# Replacements in a nanobody against a DUF5405 protein

The surface this nanobody covered on its target, a bacterial DUF5405 domain-containing protein, took in a helical face, charged strand residues and loops rich in glutamate.

Target sequence: MLDMKIEDYRITSDSRNIVLSKVRRDEEGNIRYTEAKEESRADIGYFQTISSCLKAIQRDYVLSEERTIKSIIEYKKALENITRQFEQACEIEEEK

Starting nanobody: QVQLQESGGGLEQAGDSLRLSCAASGLTFDINSFGWFRQAPGKEREFVAYISSIGGRAYYTNSVKGRFTISRDNAKNTVYLQMNSLKPEDTAVYYCARESGYTSRGPDEAYDYWGQGTQVTVSS

The predicted pose of the binder on its target:
């Protein structure tokens, strides 16, 4: 079962799919939690592979960023950061 | 081992400014997100500010908006909290914390590494 975190994105799995979701935050930036103390999340999509899931994260980041990306360098840095967080998340998952 | 060390606290007068620093080691700094928290005597620790890894997106609790600015210097592995227009109610021990690499069960687990804190005291 997957349970990986990249910024506000969450990568989990059910019996059939890799599930991508995004946490909801309040106006002060705090993650919202359910009464059962689980993160409140909005589903983004369902994927067959980690690769397709990662591409969806990269696309959603561009569309959902609070401020406009104004240069190709800024965009490249964001994509690099996402990839490195994915690599870190894989290491954490292996340690479980 | 992840370590966070706050510094820069002290005694200030109302209206003054102070900059706190949080030096981080044992982690890949630029892919981590951080928060500042504070705890006044007899009160629960409260959220102050948050900074993301991507784009340096910042959030603040309402009582500090417009007065405090969180920032980061990835070259120095350091998170800052610039505190302007200090008020006596800002008196507290200030802690920096790393947002967990795991999903959390409730706000108590959202941050997994904490510094030892630095005292800020603001007199009227």
């Amino acid at each position: 079962m997957l349970d990986m975190k990249i910024e506000d994105y969450r990568i989990t799995s059910d019996s059939r799919n890799i599930v991508l979701s995004k946490v909801r935050r309040d106006e002060e930036g705090n993650i919202r939690y359910t009464e059962a103390k689980e993160e409140s999340r909005a589903d983004i999509g369902y994927f067959q592979t980690i690769s397709s899931c990662l591409k969806a994260i990269q696309r959603d980041y561009v569309l959902s960023e609070e401020r406009t990306i104004k240069s190709i360098i800024e965009y490249k840095k964001a994509l690099e950061n996402i990839t490195r967080q994915f690599e870190q998340a894989c290491e954490i998952e292996e340690e479980k | 081992q992840v370590q966070l060390q706050e510094s820069g606290g002290g005694l200030e007068q109302a209206g003054d400014s102070l900059r706190l620093s949080c030096a981080a080691s044992g982690l890949t700094f630029d892919i981590n997100s951080f928060g500042w928290f504070r705890q006044a005597p007899g009160k629960e620790r409260e959220f102050v500010a948050y900074i993301s890894s991507i784009g340096g997106r910042a959030y603040y609790t309402n009582s500090v908006k417009g007065r405090f600015t969180i920032s980061r210097d990835n070259a120095k592995n350091t998170v800052y909290l610039q505190m302007n227009s200090l008020k006596p109610e800002d008196t507290a021990v200030y802690y920096c914390a790393r947002e967990s690499g795991y999903t959390s069960r409730g706000p108590d687990e959202a941050y997994d590494y904490w510094g030892q804190g630095t005292q800020v005291t603001v007199s009227s």

Numbering ran sequentially along each chain, with no antibody scheme. Every structure and binding outcome here was computed, and none was measured.

At the start, the nanobody's CDR1 lay against the target's helix around R84, CDR2 sat between target E7 and N81, and CDR3 stretched from target I92 to the loop carrying Y33 and K37. Each trial was made on, and compared with, the best design so far.

## Trial 1: S53->Q

The binder's S53, in CDR2, hydrogen-bonded to target E7, N81 and Q85. Predicted binding after S53->Q was far weaker, and the model could not place the binder reliably. Glutamine is polar too, but was probably too long for a site where serine already reached its partners.

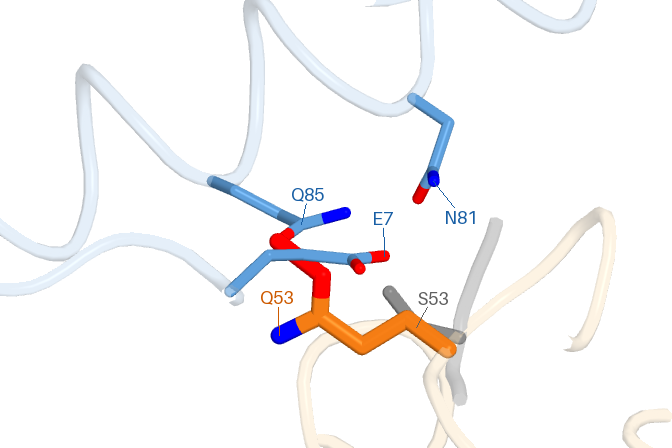
S53->Q beside target E7, N81 and Q85, with the old side chain gray, the new one orange and target residues blue. Throughout, dashed lines are the polar contacts of just the one model drawn; the text counts only contacts that most of the models share.

## Trial 2: P107->W

In CDR3, P107 rested against target Y33. From what the model said, P107->W likely diminished binding greatly. No dependable complex emerged. Proline restrains the backbone and stacks compactly on aromatic rings, and tryptophan may have sacrificed both advantages.

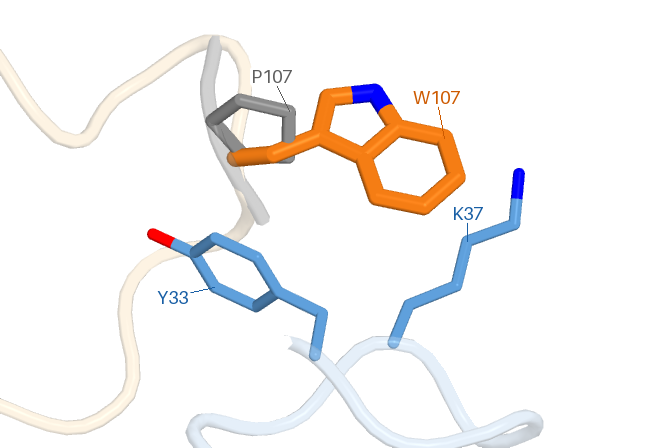
P107->W with target Y33 and K37.

## Trial 3: G106->Q

G106 of CDR3 made a backbone-to-backbone hydrogen bond with target K37. G106->Q left the nanobody a much weaker predicted binder, with an uncertain placement. Such a close approach may require glycine's small size or its unusual backbone angles.

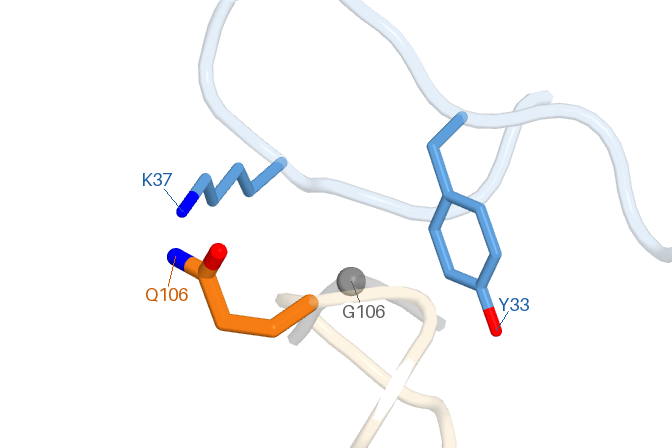
G106->Q laid onto the earlier design's pose, with target Y33 and K37.

## Trial 4: S104->K

S104, also in CDR3, hydrogen-bonded to target Y33 and, through the backbone, to E39. Modelled binding after S104->K was far weaker, and no convincing arrangement was found. Despite the acid nearby, lysine probably could not substitute for a short hydroxyl side chain. The starting design remained the best design so far.

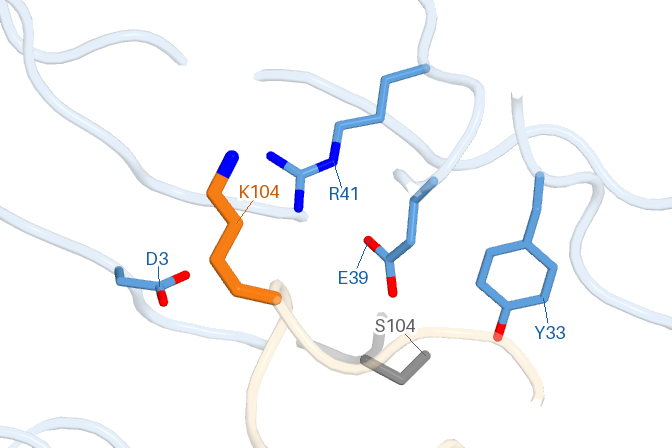
S104->K laid onto the earlier design's pose, with target D3, Y33, E39 and R41.

## Trial 5: I54->L + G101->I + T103->V

CDR2's I54 made a backbone hydrogen bond to target E7 and packed against E7, Y61, A78, N81 and I82. In CDR3, G101 only grazed target K5 and I92, while T103 hydrogen-bonded to D3. According to the model, the combination likely enhanced binding, and all three replacements were carried forward.

L54 sat against target Y61, A78 and N81, I101 reached Q88 and I92, and V103 lay on E39, while the binder's Y102 lost touch with target K96. Covering more of the helix with nonpolar side chain could have helped, but this trial could not divide the credit.

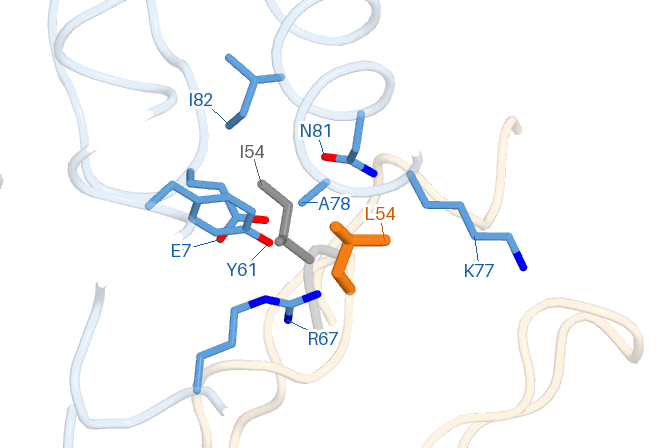
I54->L among target E7, Y61, R67, K77, A78, N81 and I82.

## Trial 6: V103->G

The binder's V103 leaned on target E39. V103->G left the nanobody a weaker binder in the prediction. Glycine only skimmed target K5, R10, E39 and R41. Contacts shifted elsewhere too: binder E99 gained a salt bridge to target K5, while D30 and S53 lost backbone hydrogen bonds. Removing the side chain probably cost packing and loosened CDR3.

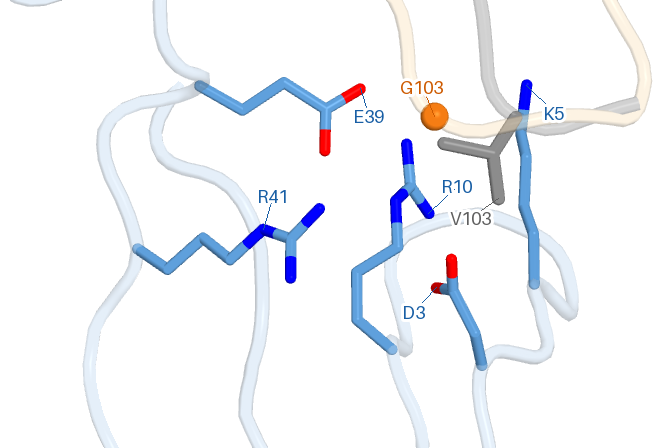
V103->G with target D3, K5, R10, E39 and R41.

## Trial 7: D30->E + L54->W + R105->W

CDR1's D30 formed a salt bridge with target R84 and a backbone hydrogen bond with N81. L54 packed against target Y61, A78 and N81, and CDR3's R105 brushed Y33 and K37. Computed binding after these replacements was far weaker.

E30 merely touched target R84, W54 lay against Y61 and R67, away from A78 and N81, and W105 met E38. The lost salt bridge and an oversized residue at 54 were both plausible causes.

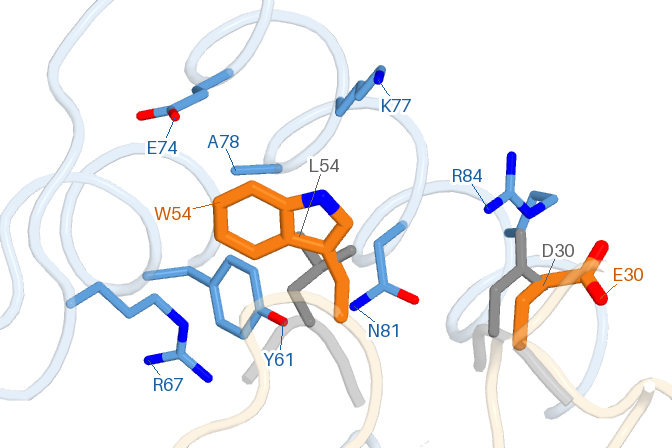
L54->W and D30->E with target Y61, R67, E74, K77, A78, N81 and R84.

## Trial 8: L54->I + G106->N + A110->P

The binder's L54 nestled against target Y61, A78 and N81, G106 bonded to the K37 backbone, and A110 in CDR3 hardly met Y33. The model suggested that this set likely diminished binding sharply, and it gave no trustworthy complex. Isoleucine had been tolerated at 54 originally, so losing the glycine or forcing in a proline seemed likelier explanations.

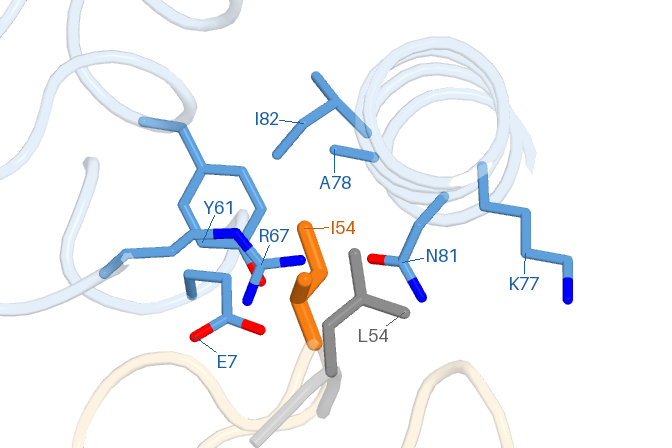
L54->I laid onto the earlier design's pose, with target E7, Y61, R67, K77, A78, N81 and I82.

## Trial 9: R105->W

The binder's R105 had only glancing contact with target Y33 and K37. On its own, R105->W left the nanobody a stronger predicted binder, and it was kept.

W105 packed against target E38, and binder V103 picked up target D3. The broad indole ring probably covered the glutamate's methylene groups, using a surface that arginine had not. This also pointed to D30->E, L54->W or both as the trouble in trial 7.

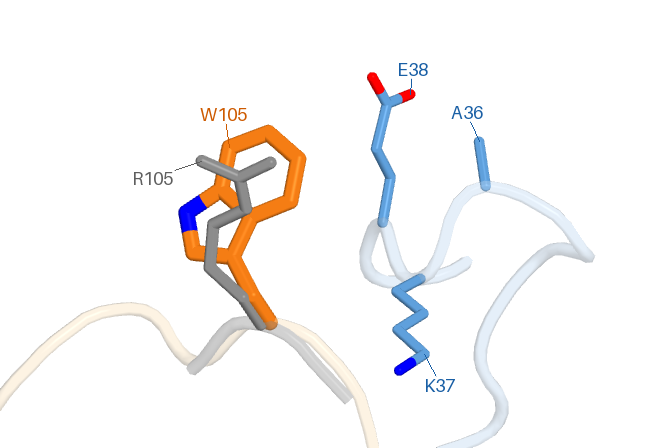
R105->W beside target A36, K37 and E38.

## Trial 10: D30->S + V103->T + G106->S

The binder's D30 bonded to target N81 and R84, V103 touched D3 and E39, and G106 paired with the K37 backbone. Binding after these replacements was predicted to be far weaker.

S30 kept no lasting contact, T103 hydrogen-bonded to target D3, and S106 made a backbone hydrogen bond to Y33 in place of K37. Binder I101 also left target Q88. The new bonds apparently did not make up for the losses, though no single replacement could be blamed.

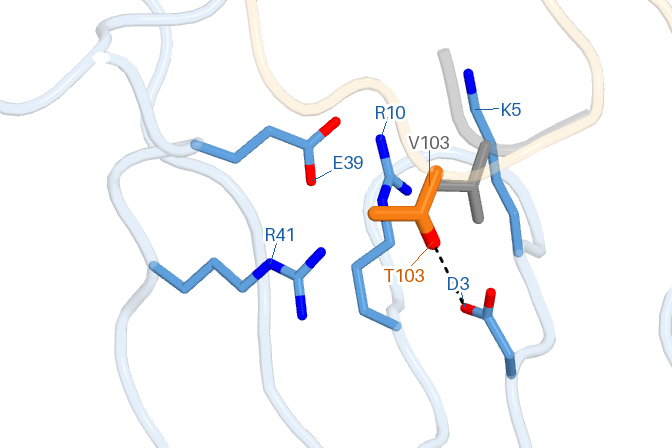
V103->T with target D3, K5, R10, E39 and R41.

## Trial 11: R57->E

In this model, CDR2's R57 formed salt bridges with target E7 and D8, packed against E66 and R67, and lay near the like charges of R25 and R67. By the model's account, R57->E likely diminished binding severely, leaving the binder's position unresolved. Although glutamate might have suited the arginines, repulsion from the surrounding acids probably mattered more.

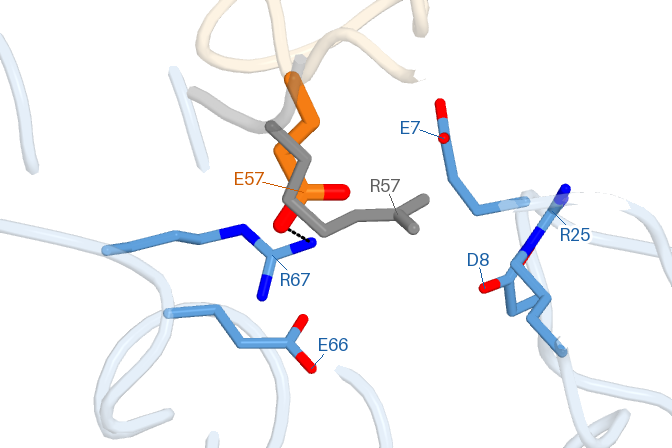
R57->E among target E7, D8, R25, E66 and R67.

## Trial 12: L54->M + S104->K + G106->F

The binder's L54 contacted target Y61, A78 and N81, S104 hydrogen-bonded to Y33, and G106 held the K37 backbone. Together, the replacements left a far weaker predicted binder with no reliable docking. S104->K alone and a side chain at 106 had each done similar harm earlier, so little could be learned about methionine at 54.

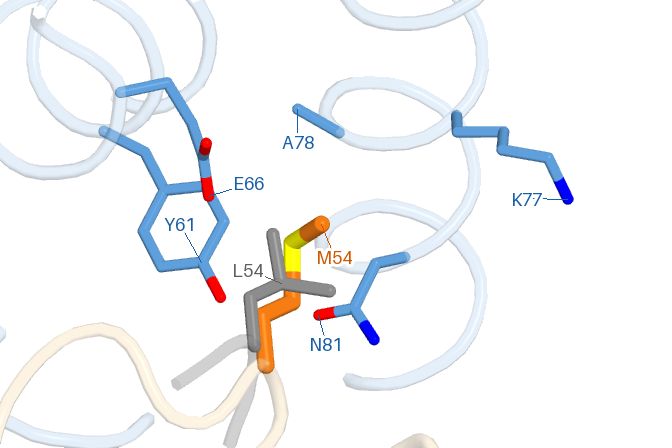
L54->M with target Y61, E66, K77, A78 and N81.

## Trial 13: G56->E

G56 in CDR2 was just within reach of target E66. Modelled binding after G56->E was weaker. E56 did form a salt bridge with target R67, but the hydrogen bonds from binder Y50 to target R25 and from binder S53 to target Q85 disappeared. The new charge pair may have come at the price of shifting CDR2.

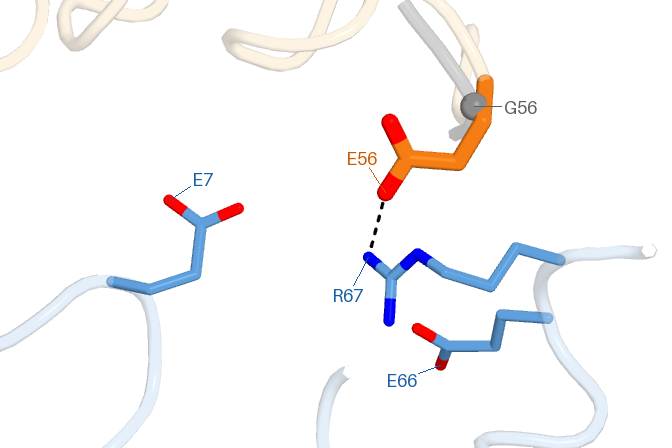
G56->E with target E7, E66 and R67.

## Trial 14: Y102->R

CDR3's Y102 lay against target I92. From what the model said, Y102->R likely enhanced binding, and it joined the best design so far.

R102 kept the I92 contact and added a salt bridge to target E95, while the binder's framework F47 regained target N30. Arginine seemed to suit this stretch of helix because its hydrocarbon stem could cover the isoleucine while its charged tip reached the acid.

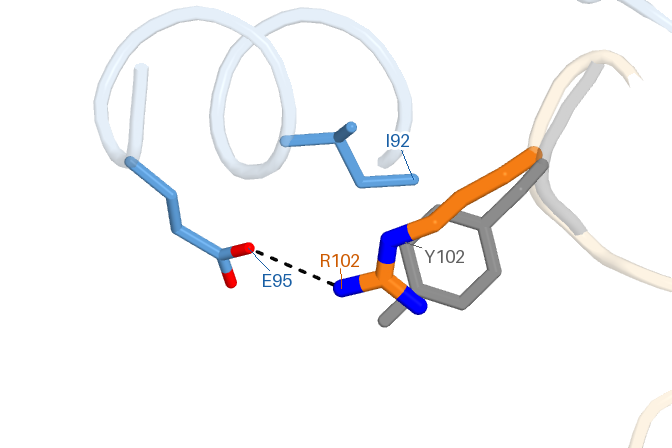
Y102->R beside target I92 and E95.

## Trial 15: R102->V + W105->D + G106->I

The binder's R102 engaged target I92 and E95, W105 covered E38, and G106 bonded to K37. This trio left the nanobody a much weaker binder in the model.

V102 retained only target I92, neither D105 nor I106 held a consistent contact, and binder S104 lost its bond to target Y33. CDR3 appeared to have let go of much of the target loop, perhaps partly because D105 brought negative charge near target E38.

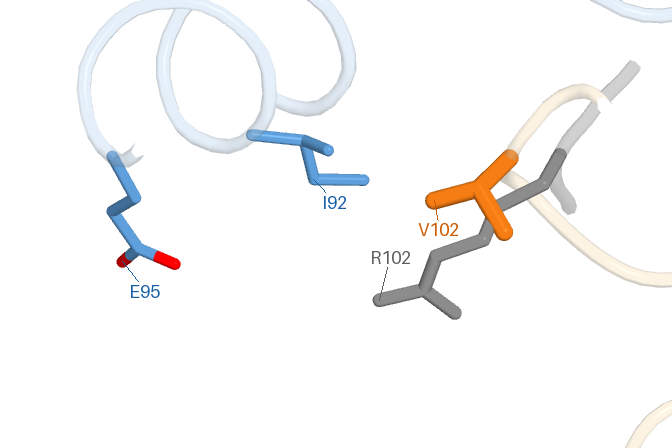
R102->V beside target I92 and E95.

## Trial 16: Y50->L + S53->H + R57->K

Within CDR2, Y50 packed against and hydrogen-bonded to target R25, S53 bonded to E7, N81 and Q85, and R57 now rested on E66. Predicted binding after these replacements was far weaker, without a credible complex. Histidine may have crowded position 53, as suspected for glutamine, but the lost tyrosine and the shorter basic residue could also have contributed.

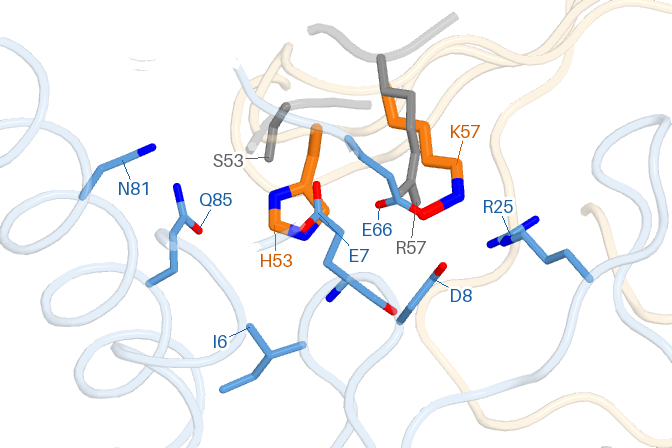
S53->H and R57->K with target I6, E7, D8, R25, E66, N81 and Q85.

## Trial 17: V103->T

The binder's V103 packed against target D3. The model indicated that V103->T likely diminished binding, so valine stayed. T103 hydrogen-bonded to target D3 and touched E39, so the contacts alone did not explain the decline. Possibly the bond failed to repay the cost of stripping water from the hydroxyl.

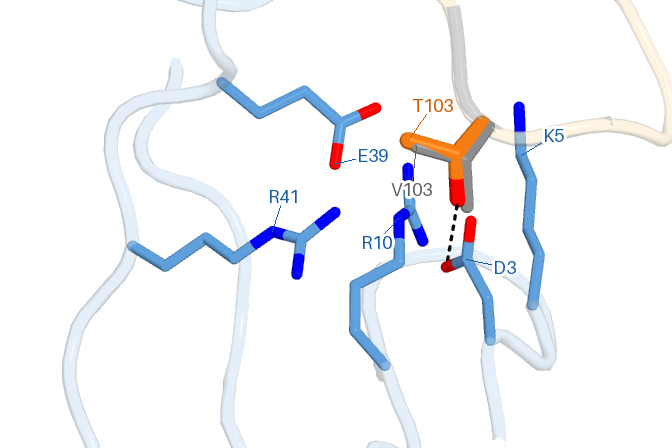
V103->T with target D3, K5, R10, E39 and R41.

## The best design and what the target wants

The best design came from trial 14 and carried I54->L + G101->I + Y102->R + T103->V + R105->W. It was predicted to bind far more strongly than the start, with a confidently modelled interface.

Final sequence: QVQLQESGGGLEQAGDSLRLSCAASGLTFDINSFGWFRQAPGKEREFVAYISSLGGRAYYTNSVKGRFTISRDNAKNTVYLQMNSLKPEDTAVYYCARESIRVSWGPDEAYDYWGQGTQVTVSS

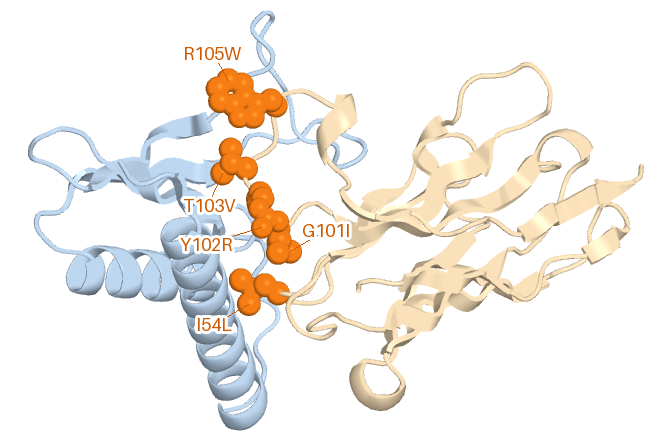
The whole final complex, with the target pale blue, the binder pale orange and side chains that differ from the start as orange spheres.

The predictions favored keeping the binder's compact residues: S53 against target E7, N81 and Q85, and S104, G106 and P107 along the target loop bearing Y33 and K37. They also favored R57 near the target's acids. Binder D30 opposite target R84, Y50 against R25 and a medium-sized aliphatic residue at 54 near Y61 and A78 looked worth keeping, though they were changed only in combinations.

The predicted gains lay mainly along CDR3: arginine at 102 for target I92 and E95, valine at 103 against D3, and tryptophan at 105 over E38. Isoleucine at 101 covered target Q88 and I92, but was never tested alone.

The predictions argued against larger residues at binder positions 53, 104 and 107, any of the side chains tried at 106, glutamate at 56 or 57, and glycine or threonine at 103. They did not favor a new hydrogen bond or salt bridge for its own sake, especially where existing contacts were lost.